The target is a DUF4440 domain-containing protein.

Target sequence: MNDTRAELLEFEQQRQQALIHADLPRLERMLADDLVHIHSTGLVHNKAQFLAHVQRMGGFVAIQRDAPDIRLEGDIAILSGDTRNRVRRLETGEEAERYGFSTLVLRRTSSGWQILLSQLTPHQV

Starting minibinder sequence: SLKGLTPEEAAAQPDEAILAFLIEEAEKSDDPRFKKVGELLKKNEAVAKFGIAAFRDALKYGGVPPERAARLAILEVIEMLGLDQ

Predicted structure:
Amino acid sequence: MNDTRAELLEFEQQRQQALIHADLPRLERMLADDLVHIHSTGLVHNKAQFLAHVQRMGGFVAIQRDAPDIRLEGDIAILSGDTRNRVRRLETGEEAERYGFSTLVLRRTSSGWQILLSQLTPHQV
Amino acid sequence: SLKGLTPEEAAAQPDEAILAFLIEEAEKSDDPRFKKVGELLKKNEAVAKFGIAAFRDALKYGGVPPERAARLAILEVIEMLGLDQ
């Protein structure tokens, strides 16, 4: 239990760093081949589309979140909680902060945890 | 117009046709954020390229008609511009 929770918290830190640095090789290993990524708009990406999106967008400036709620169900883990993501605006390059509720569903594999589903729900207002 | 095309047919259209469609769909809306996107799609190459890519991505999941895909693409642009805050 404690080792699994620590492992999942480390995975989350590595995920944040991979997104900040647009580390596509790291993301390739961390994402399940059958990934479903659901944008706040309802746009859905598979793994290839999401990686191309990260490449096009570039990395986040920063990601700040409290320790997520972690729910374990066998080989599935659900990580959920608020996140504050700082991004660069597409037009100006100015920094902006995006606040929402992040939900990740992870699947344990022989080589470690991978993200099966990722969704960001923006908070109202 | 891309209305009535299948998702595959719409995705195969040239960038300029997709861009014109996105601009048309953005300008129809009463929402000032959509109108702002319409202006930027005309003026800013990075915004136009991002919008076109988002439109093609939206079509790829099938069952999404071009008008709905355009709305999703415009919402993605709104998010990337910070207009949804």

Every structure and binding effect described here is computed, and none is measured.

What does E79Q, in the binder's helix 5, do to the starting design?

Result: The ranking hardly moves, so the start remains the working design. Like the glutamate, Gln79 hydrogen-bonds to target Ser40 and makes a backbone hydrogen bond with target Arg98. It gives up the salt bridge and packing with that arginine and rests against target Thr41, suggesting that the charge is dispensable in this pose.

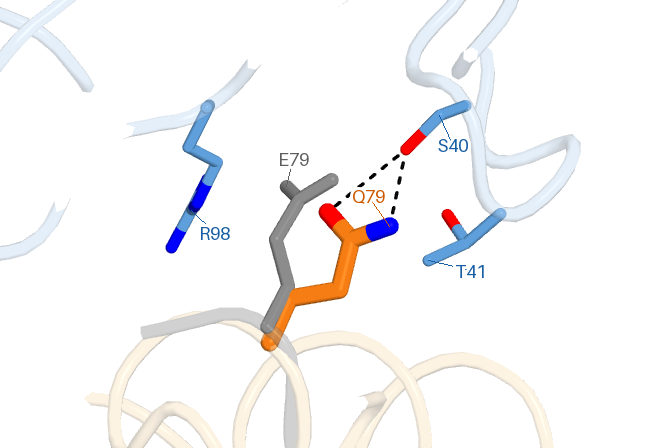
E79Q, with the old side chain gray, the new one orange and target Ser40, Thr41 and Arg98 blue. Dashes in these pictures mark polar contacts in a single prediction; the text goes by what most predictions agree on, which may be fewer bonds.

How does E79D, a shorter acid at the same position, compare?

Result: It also scores about level and is set aside. Asp79 keeps the salt bridge to target Arg98 but no longer bonds to target Ser40, and binder Met80 loses its backbone hydrogen bond to target Leu90. The model appears to tolerate losing either the serine bond or the salt bridge.

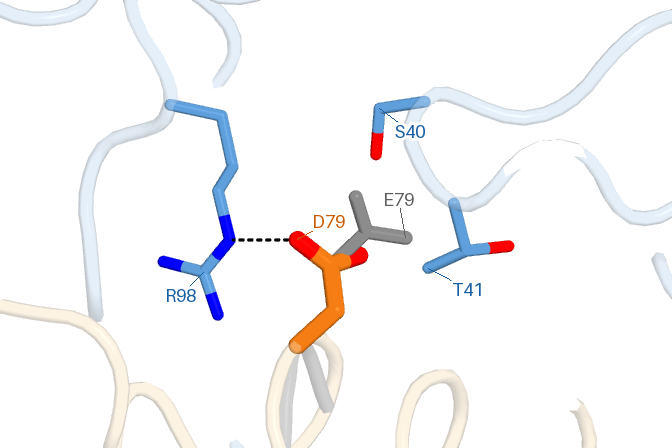
E79D beside target Ser40, Thr41 and Arg98.

What comes of L40I, which moves a side-chain branch in binder helix 3?

Result: The variant ranks higher and becomes the working design. Leu40 lies against target Glu91, whereas Ile40 has no lasting contact with the target, and the backbone bond between binder Met80 and target Leu90 disappears. The contacts do not explain the gain.

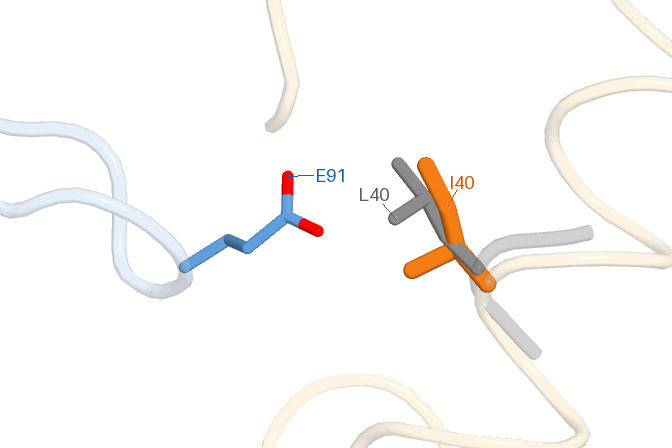
L40I near target Glu91.

How does Q85I fare at the binder's C-terminus?

Result: The modelled interaction gets weaker, and Gln85 stays. The glutamine hydrogen-bonds to the backbone of target Glu97, while isoleucine finds no steady partner. The salt bridge to target Arg98 also passes from binder Asp84 to Glu79. Losing a polar attachment may loosen the tail.

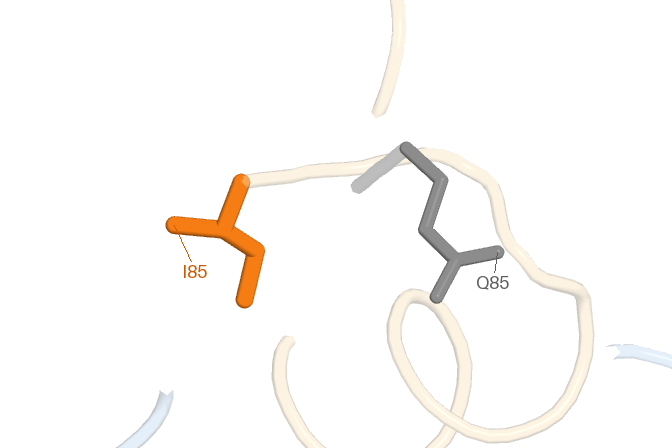
Q85I, with the old binder laid onto the new pose and no target residue near enough to draw.

What about a positive charge there, with Q85K?

Result: This too scores below the working design and is dropped. Lys85 lacks the bond to target Glu97 and sits near target Arg89, where like charges may repel. Binder Tyr61 also loses contact with target Asn46. Both replacements remove glutamine's hydrogen bond, a plausible shared cause.

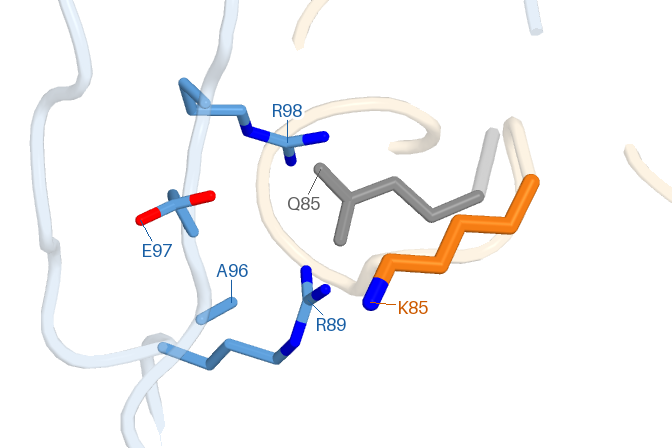
Q85K with target Arg89, Ala96, Glu97 and Arg98.

Does I40H, a polar ring in binder helix 3, make a difference?

Result: The calculation has no clear preference, so Ile40 is retained. His40 hydrogen-bonds to target Glu91 and presses against it, where isoleucine has no steady contact. An added hydrogen bond need not raise predicted affinity, perhaps because both partners must shed water to form it.

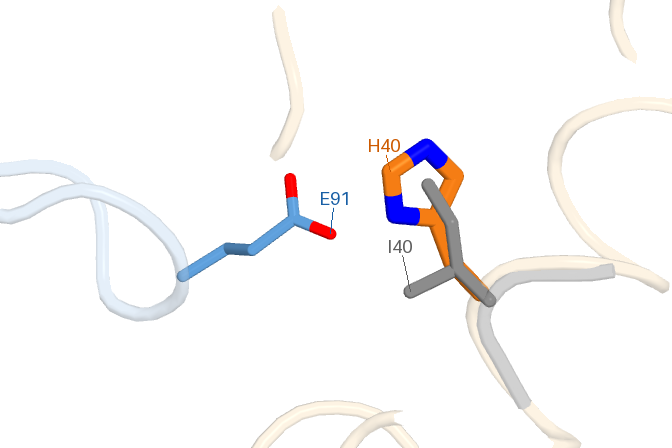
I40H next to target Glu91.

What happens when E76V puts a small hydrophobic residue in binder helix 5?

Result: The variant is far less likely to bind, by the model, and is discarded. Glu76 fits against target His39, Thr41 and Leu43 and hydrogen-bonds to the threonine. With valine, the binder cannot be placed with confidence. The site probably needs glutamate's reach, its polar tip or both.

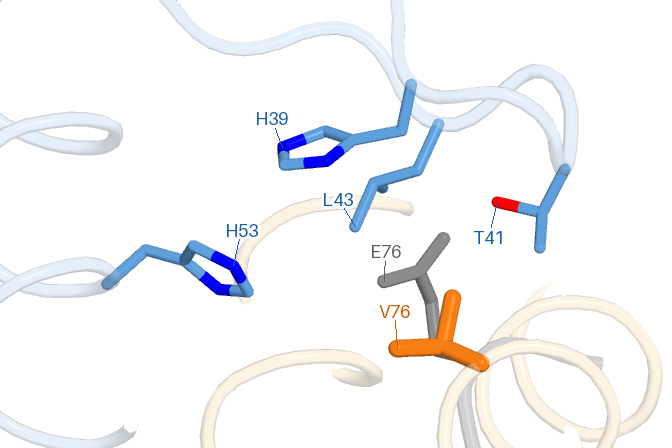
E76V among target His39, Thr41, Leu43 and His53.

How does the model treat F50H, an exchange of rings in binder helix 4?

Result: The two rank about equally, and Phe50 stays. Phenylalanine contacts target His53 and Met57, while histidine keeps only the methionine. Elsewhere, binder Glu79 meets target Thr41, and binder Tyr61 leaves target His45 and Asn46. A smaller, more polar ring seems acceptable here.

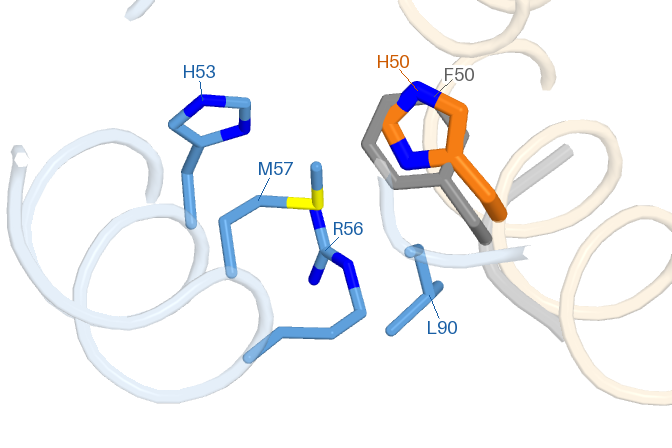
F50H with target His53, Arg56, Met57 and Leu90.

What follows from K60M, which removes a charge from binder helix 4?

Result: The calculation strongly disfavors it, so Lys60 is kept. The lysine only grazes target Gln49, yet the methionine variant has no reliable pose. So slight a contact does not account for the drop, though the lysine might matter to the binder's own fold or charge balance.

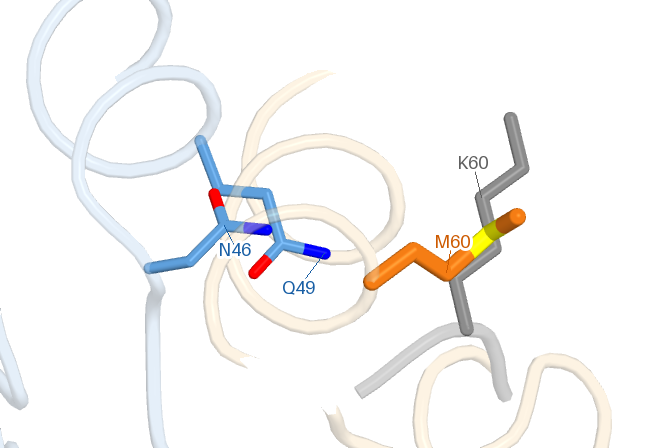
K60M near target Asn46 and Gln49, with the variant laid onto the earlier design's pose.

What does A46R do by lengthening a side chain in binder helix 4?

Result: The modelled interaction gets stronger, and A46R joins L40I in the working design. Ala46 has no regular target partner, whereas Arg46 lies along target Leu90 and hydrogen-bonds to its backbone. Binder Val47 and Met80 also regain packing and a backbone bond, respectively, with that leucine. The longer side chain may help secure this target loop.

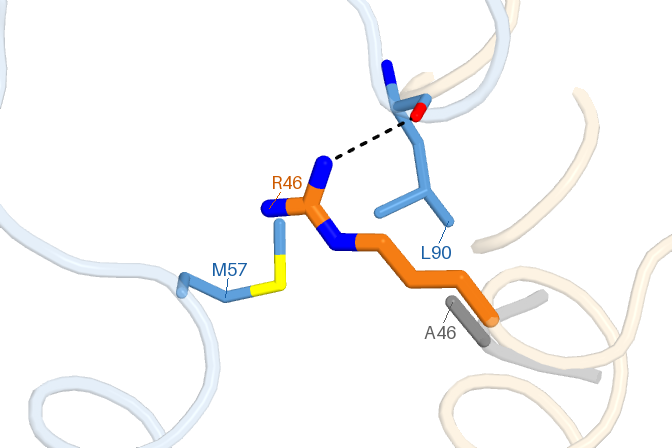
A46R with target Met57 and Leu90.

How does L72D, trading a hydrophobic residue for an acid in binder helix 5, turn out?

Result: It ranks far higher and is carried forward. Leu72 only brushes target Thr41, Gly42 and Leu43, while Asp72 settles against Leu43 and the binder shifts its pose. Binder Asn44 gains a hydrogen bond to the backbone of target Glu91, and binder Asp57 meets target Ala52. Binder Phe50 moves from target His53 and Met57 to Arg56, which binder Ala53 releases. Since Asp72 forms no salt bridge with the target, the benefit may come from this broader rearrangement.

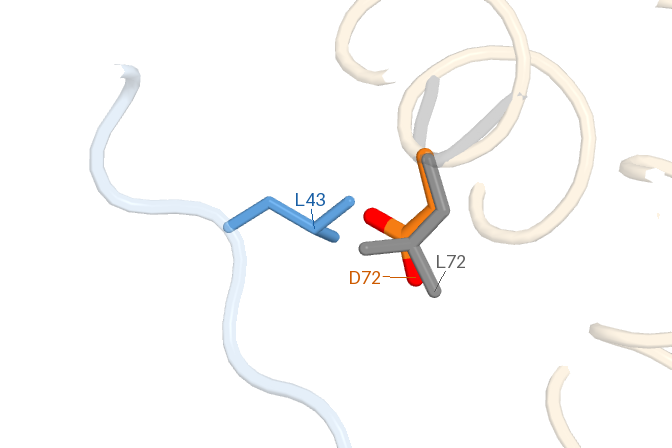
L72D beside target Leu43, with the old binder laid onto the new pose.

In this pose, what is the effect of E79H in the binder?

Result: The variant scores below the working design, which keeps Glu79. The glutamate now touches and hydrogen-bonds to target His39, and has a backbone bond with target Arg98. His79 instead bonds to target Ser40 and Arg98 and leans on the latter. Binder Glu76 also loses its hydrogen bond and packing with target His45, so the ring may disturb a polar network that its own bonds cannot replace.

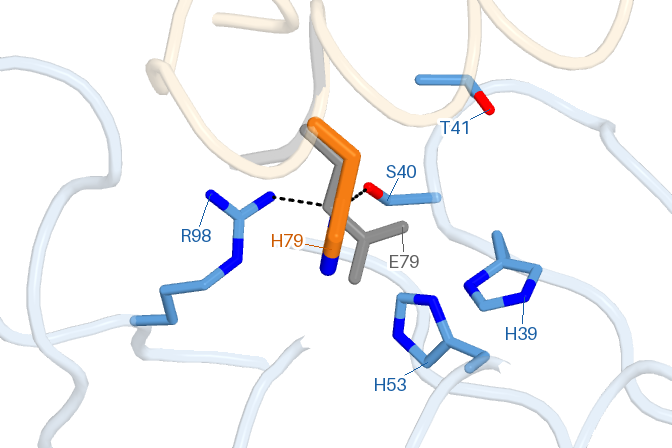
E79H among target His39, Ser40, Thr41, His53 and Arg98.

Where does A54L, adding bulk to binder helix 4, place in the ranking?

Result: It ranks lower and is not adopted. Leu54, like alanine, only skims target Arg56. Meanwhile binder Glu76 loses its salt bridge to that arginine, binder Asn44 its bond to target Glu91, and binder Asp57 its contact with target Ala52. The added bulk seems to unsettle the fit around it.

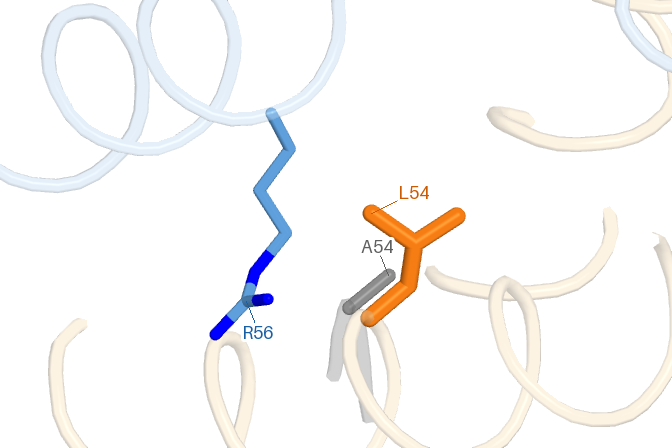
A54L near target Arg56.

What changes when Y61M replaces a ring in binder helix 4 with a flexible chain?

Result: Predicted binding is much the same, and Tyr61 remains. Both residues make a backbone hydrogen bond with target Asn46 and cover target Ala48 and Ala52. Methionine also reaches target Gln49, while binder Asp57 leaves target Ala52. Either side chain apparently offers enough nonpolar surface for these alanines.

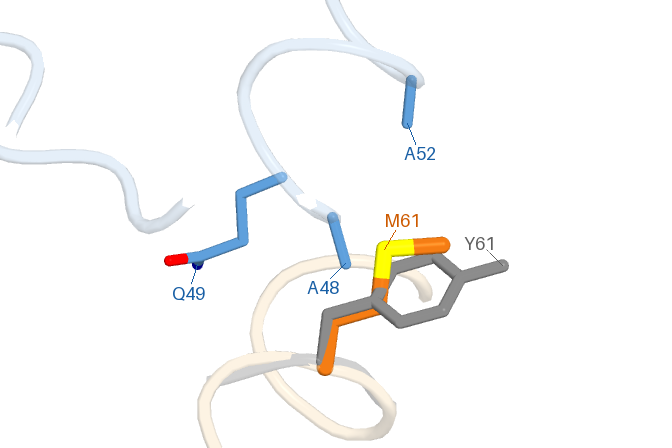
Y61M with target Ala48, Gln49 and Ala52.

And what of G62S, one step along the binder?

Result: This round ends about even, leaving Gly62 in place. Glycine and serine both have only a glancing contact with target Gln49, though binder Tyr61 slips off target Ala52 in the variant. The added hydroxyl finds no hydrogen-bond partner on the target.

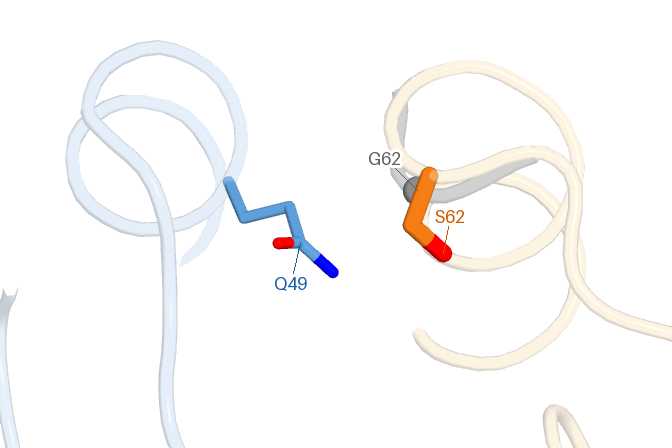
G62S beside target Gln49.

How does A54Y, an aromatic residue in binder helix 4, perform?

Result: The model makes it less likely to bind, and Ala54 stays. Tyr54 packs against target Arg56, which alanine hardly reaches, and binder Ala53 joins it there. As with leucine, however, binder Asn44 and Asp57 lose their respective contacts with target Glu91 and Ala52. Together the two rounds suggest that this pose needs a small residue here.

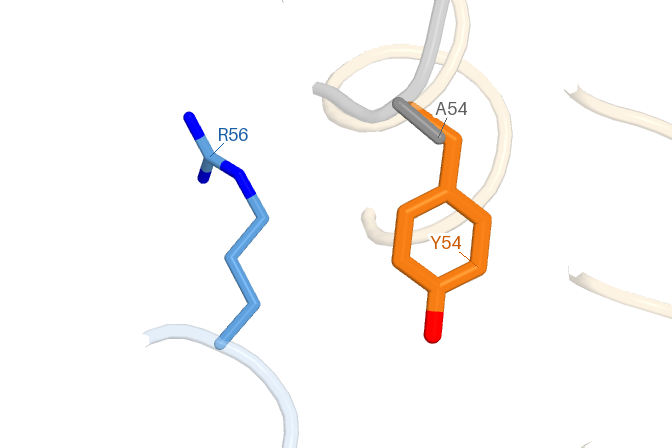
A54Y next to target Arg56.

What does D72V, a branched hydrophobic residue in binder helix 5, bring?

Result: The modelled interaction gets much weaker, so Asp72 is retained. Valine also contacts target Leu43, but the pose shifts. Binder Ala53 returns to target Arg56 and binder Asp57 to target His45, as in the start, and the contacts that binder Asn44, Phe50 and Asp57 gained with L72D vanish. With leucine and valine both far below aspartate, the likely difference is the pose each supports, since touching target Leu43 is not enough.

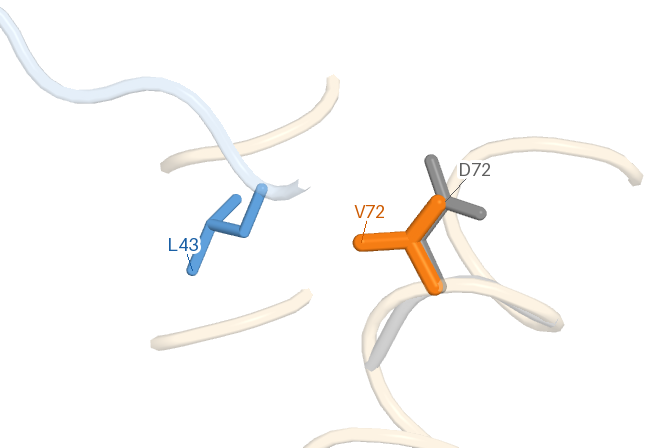
D72V beside target Leu43, with the old binder laid onto the new pose.

What happens with R46M, which leaves this binder side chain long but uncharged?

Result: It scores about the same, and the working design keeps Arg46. In this pose arginine hydrogen-bonds to the backbones of target Leu90 and Glu91. Methionine packs against Leu90 instead, and binder Asn44 loses its bond to target Glu91. Reaching this loop, which alanine fails to do, may matter more than charge.

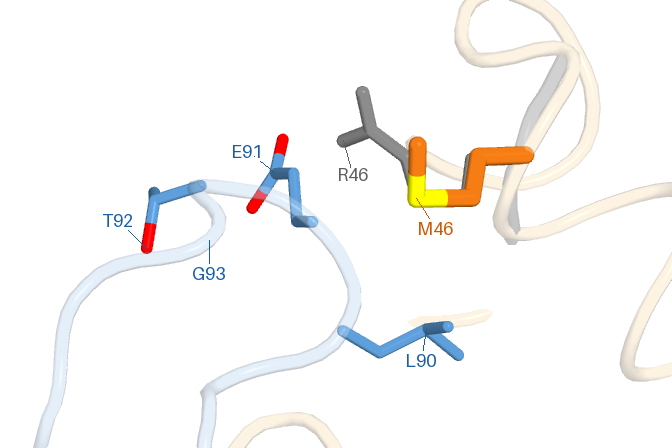
R46M along target Leu90, Glu91, Thr92 and Gly93.

How does D84F in the binder's tail affect the design?

Result: It is disfavored by the calculation and left out. Asp84 hydrogen-bonds to target Ser40, touches target Thr41 and forms a salt bridge with target Arg98. Phenylalanine merely rests against the serine and arginine, while binder Ile40 and Leu75 lose contact with target Glu91 and Thr41, respectively. Nonpolar packing seems a poor substitute for an acid at this polar patch.

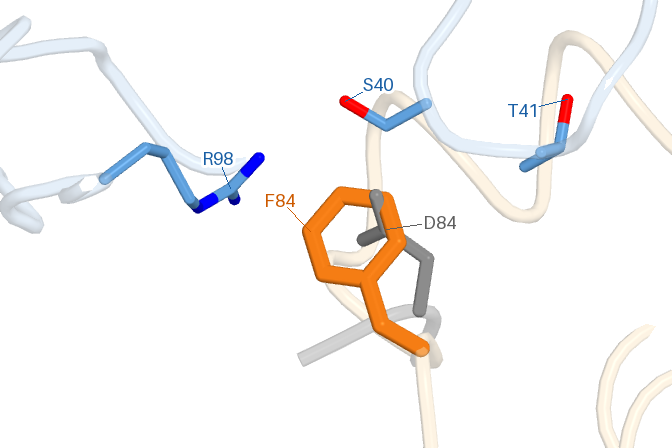
D84F with target Ser40, Thr41 and Arg98.

Which design comes out on top?

The best of the series is L40I+A46R+L72D, which ranks far above the start and has a confidently predicted interface.

Final sequence: SLKGLTPEEAAAQPDEAILAFLIEEAEKSDDPRFKKVGEILKKNERVAKFGIAAFRDALKYGGVPPERAARDAILEVIEMLGLDQ

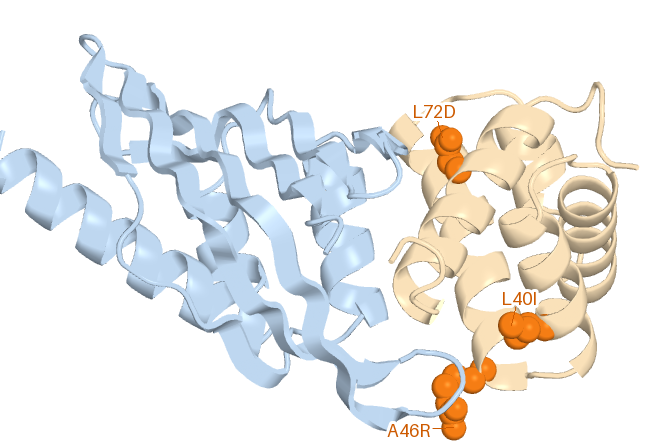
The whole final complex, with the target pale blue, the binder pale orange and the side chains that differ from the start as orange spheres.

What does this target want from a binder?

The predictions favor an acidic face on binder helix 5 and the tail. Asp72, against target Leu43, brings the largest gain, apparently through the pose it supports. Binder Glu76 hydrogen-bonds to target His45 and His53 and pairs with target Arg56. Binder Glu79 bonds to target His39, although glutamine and aspartate are tolerated in the earlier pose, and binder Asp84 engages target Ser40 and Arg98.

At the target's Leu90 and Glu91 loop, the model favors a long side chain at binder position 46, either arginine or methionine, supported by binder Asn44, Val47, Met80 and Leu81. At binder position 40, isoleucine ranks above leucine, with histidine about level with isoleucine. Along the target's helix, binder Phe50, Asp57 and Tyr61 provide packing, and Asp57 adds a salt bridge to target Arg56. The binder has some latitude nearby, accepting histidine at 50, methionine at 61 or serine at 62.

The predictions favor keeping binder position 54 small and retaining Lys60 and Gln85. They disfavor leucine or valine at 72, valine at 76 and methionine at 60 most strongly, followed by bulky residues at 54, histidine at 79, phenylalanine at 84, and isoleucine or lysine at 85.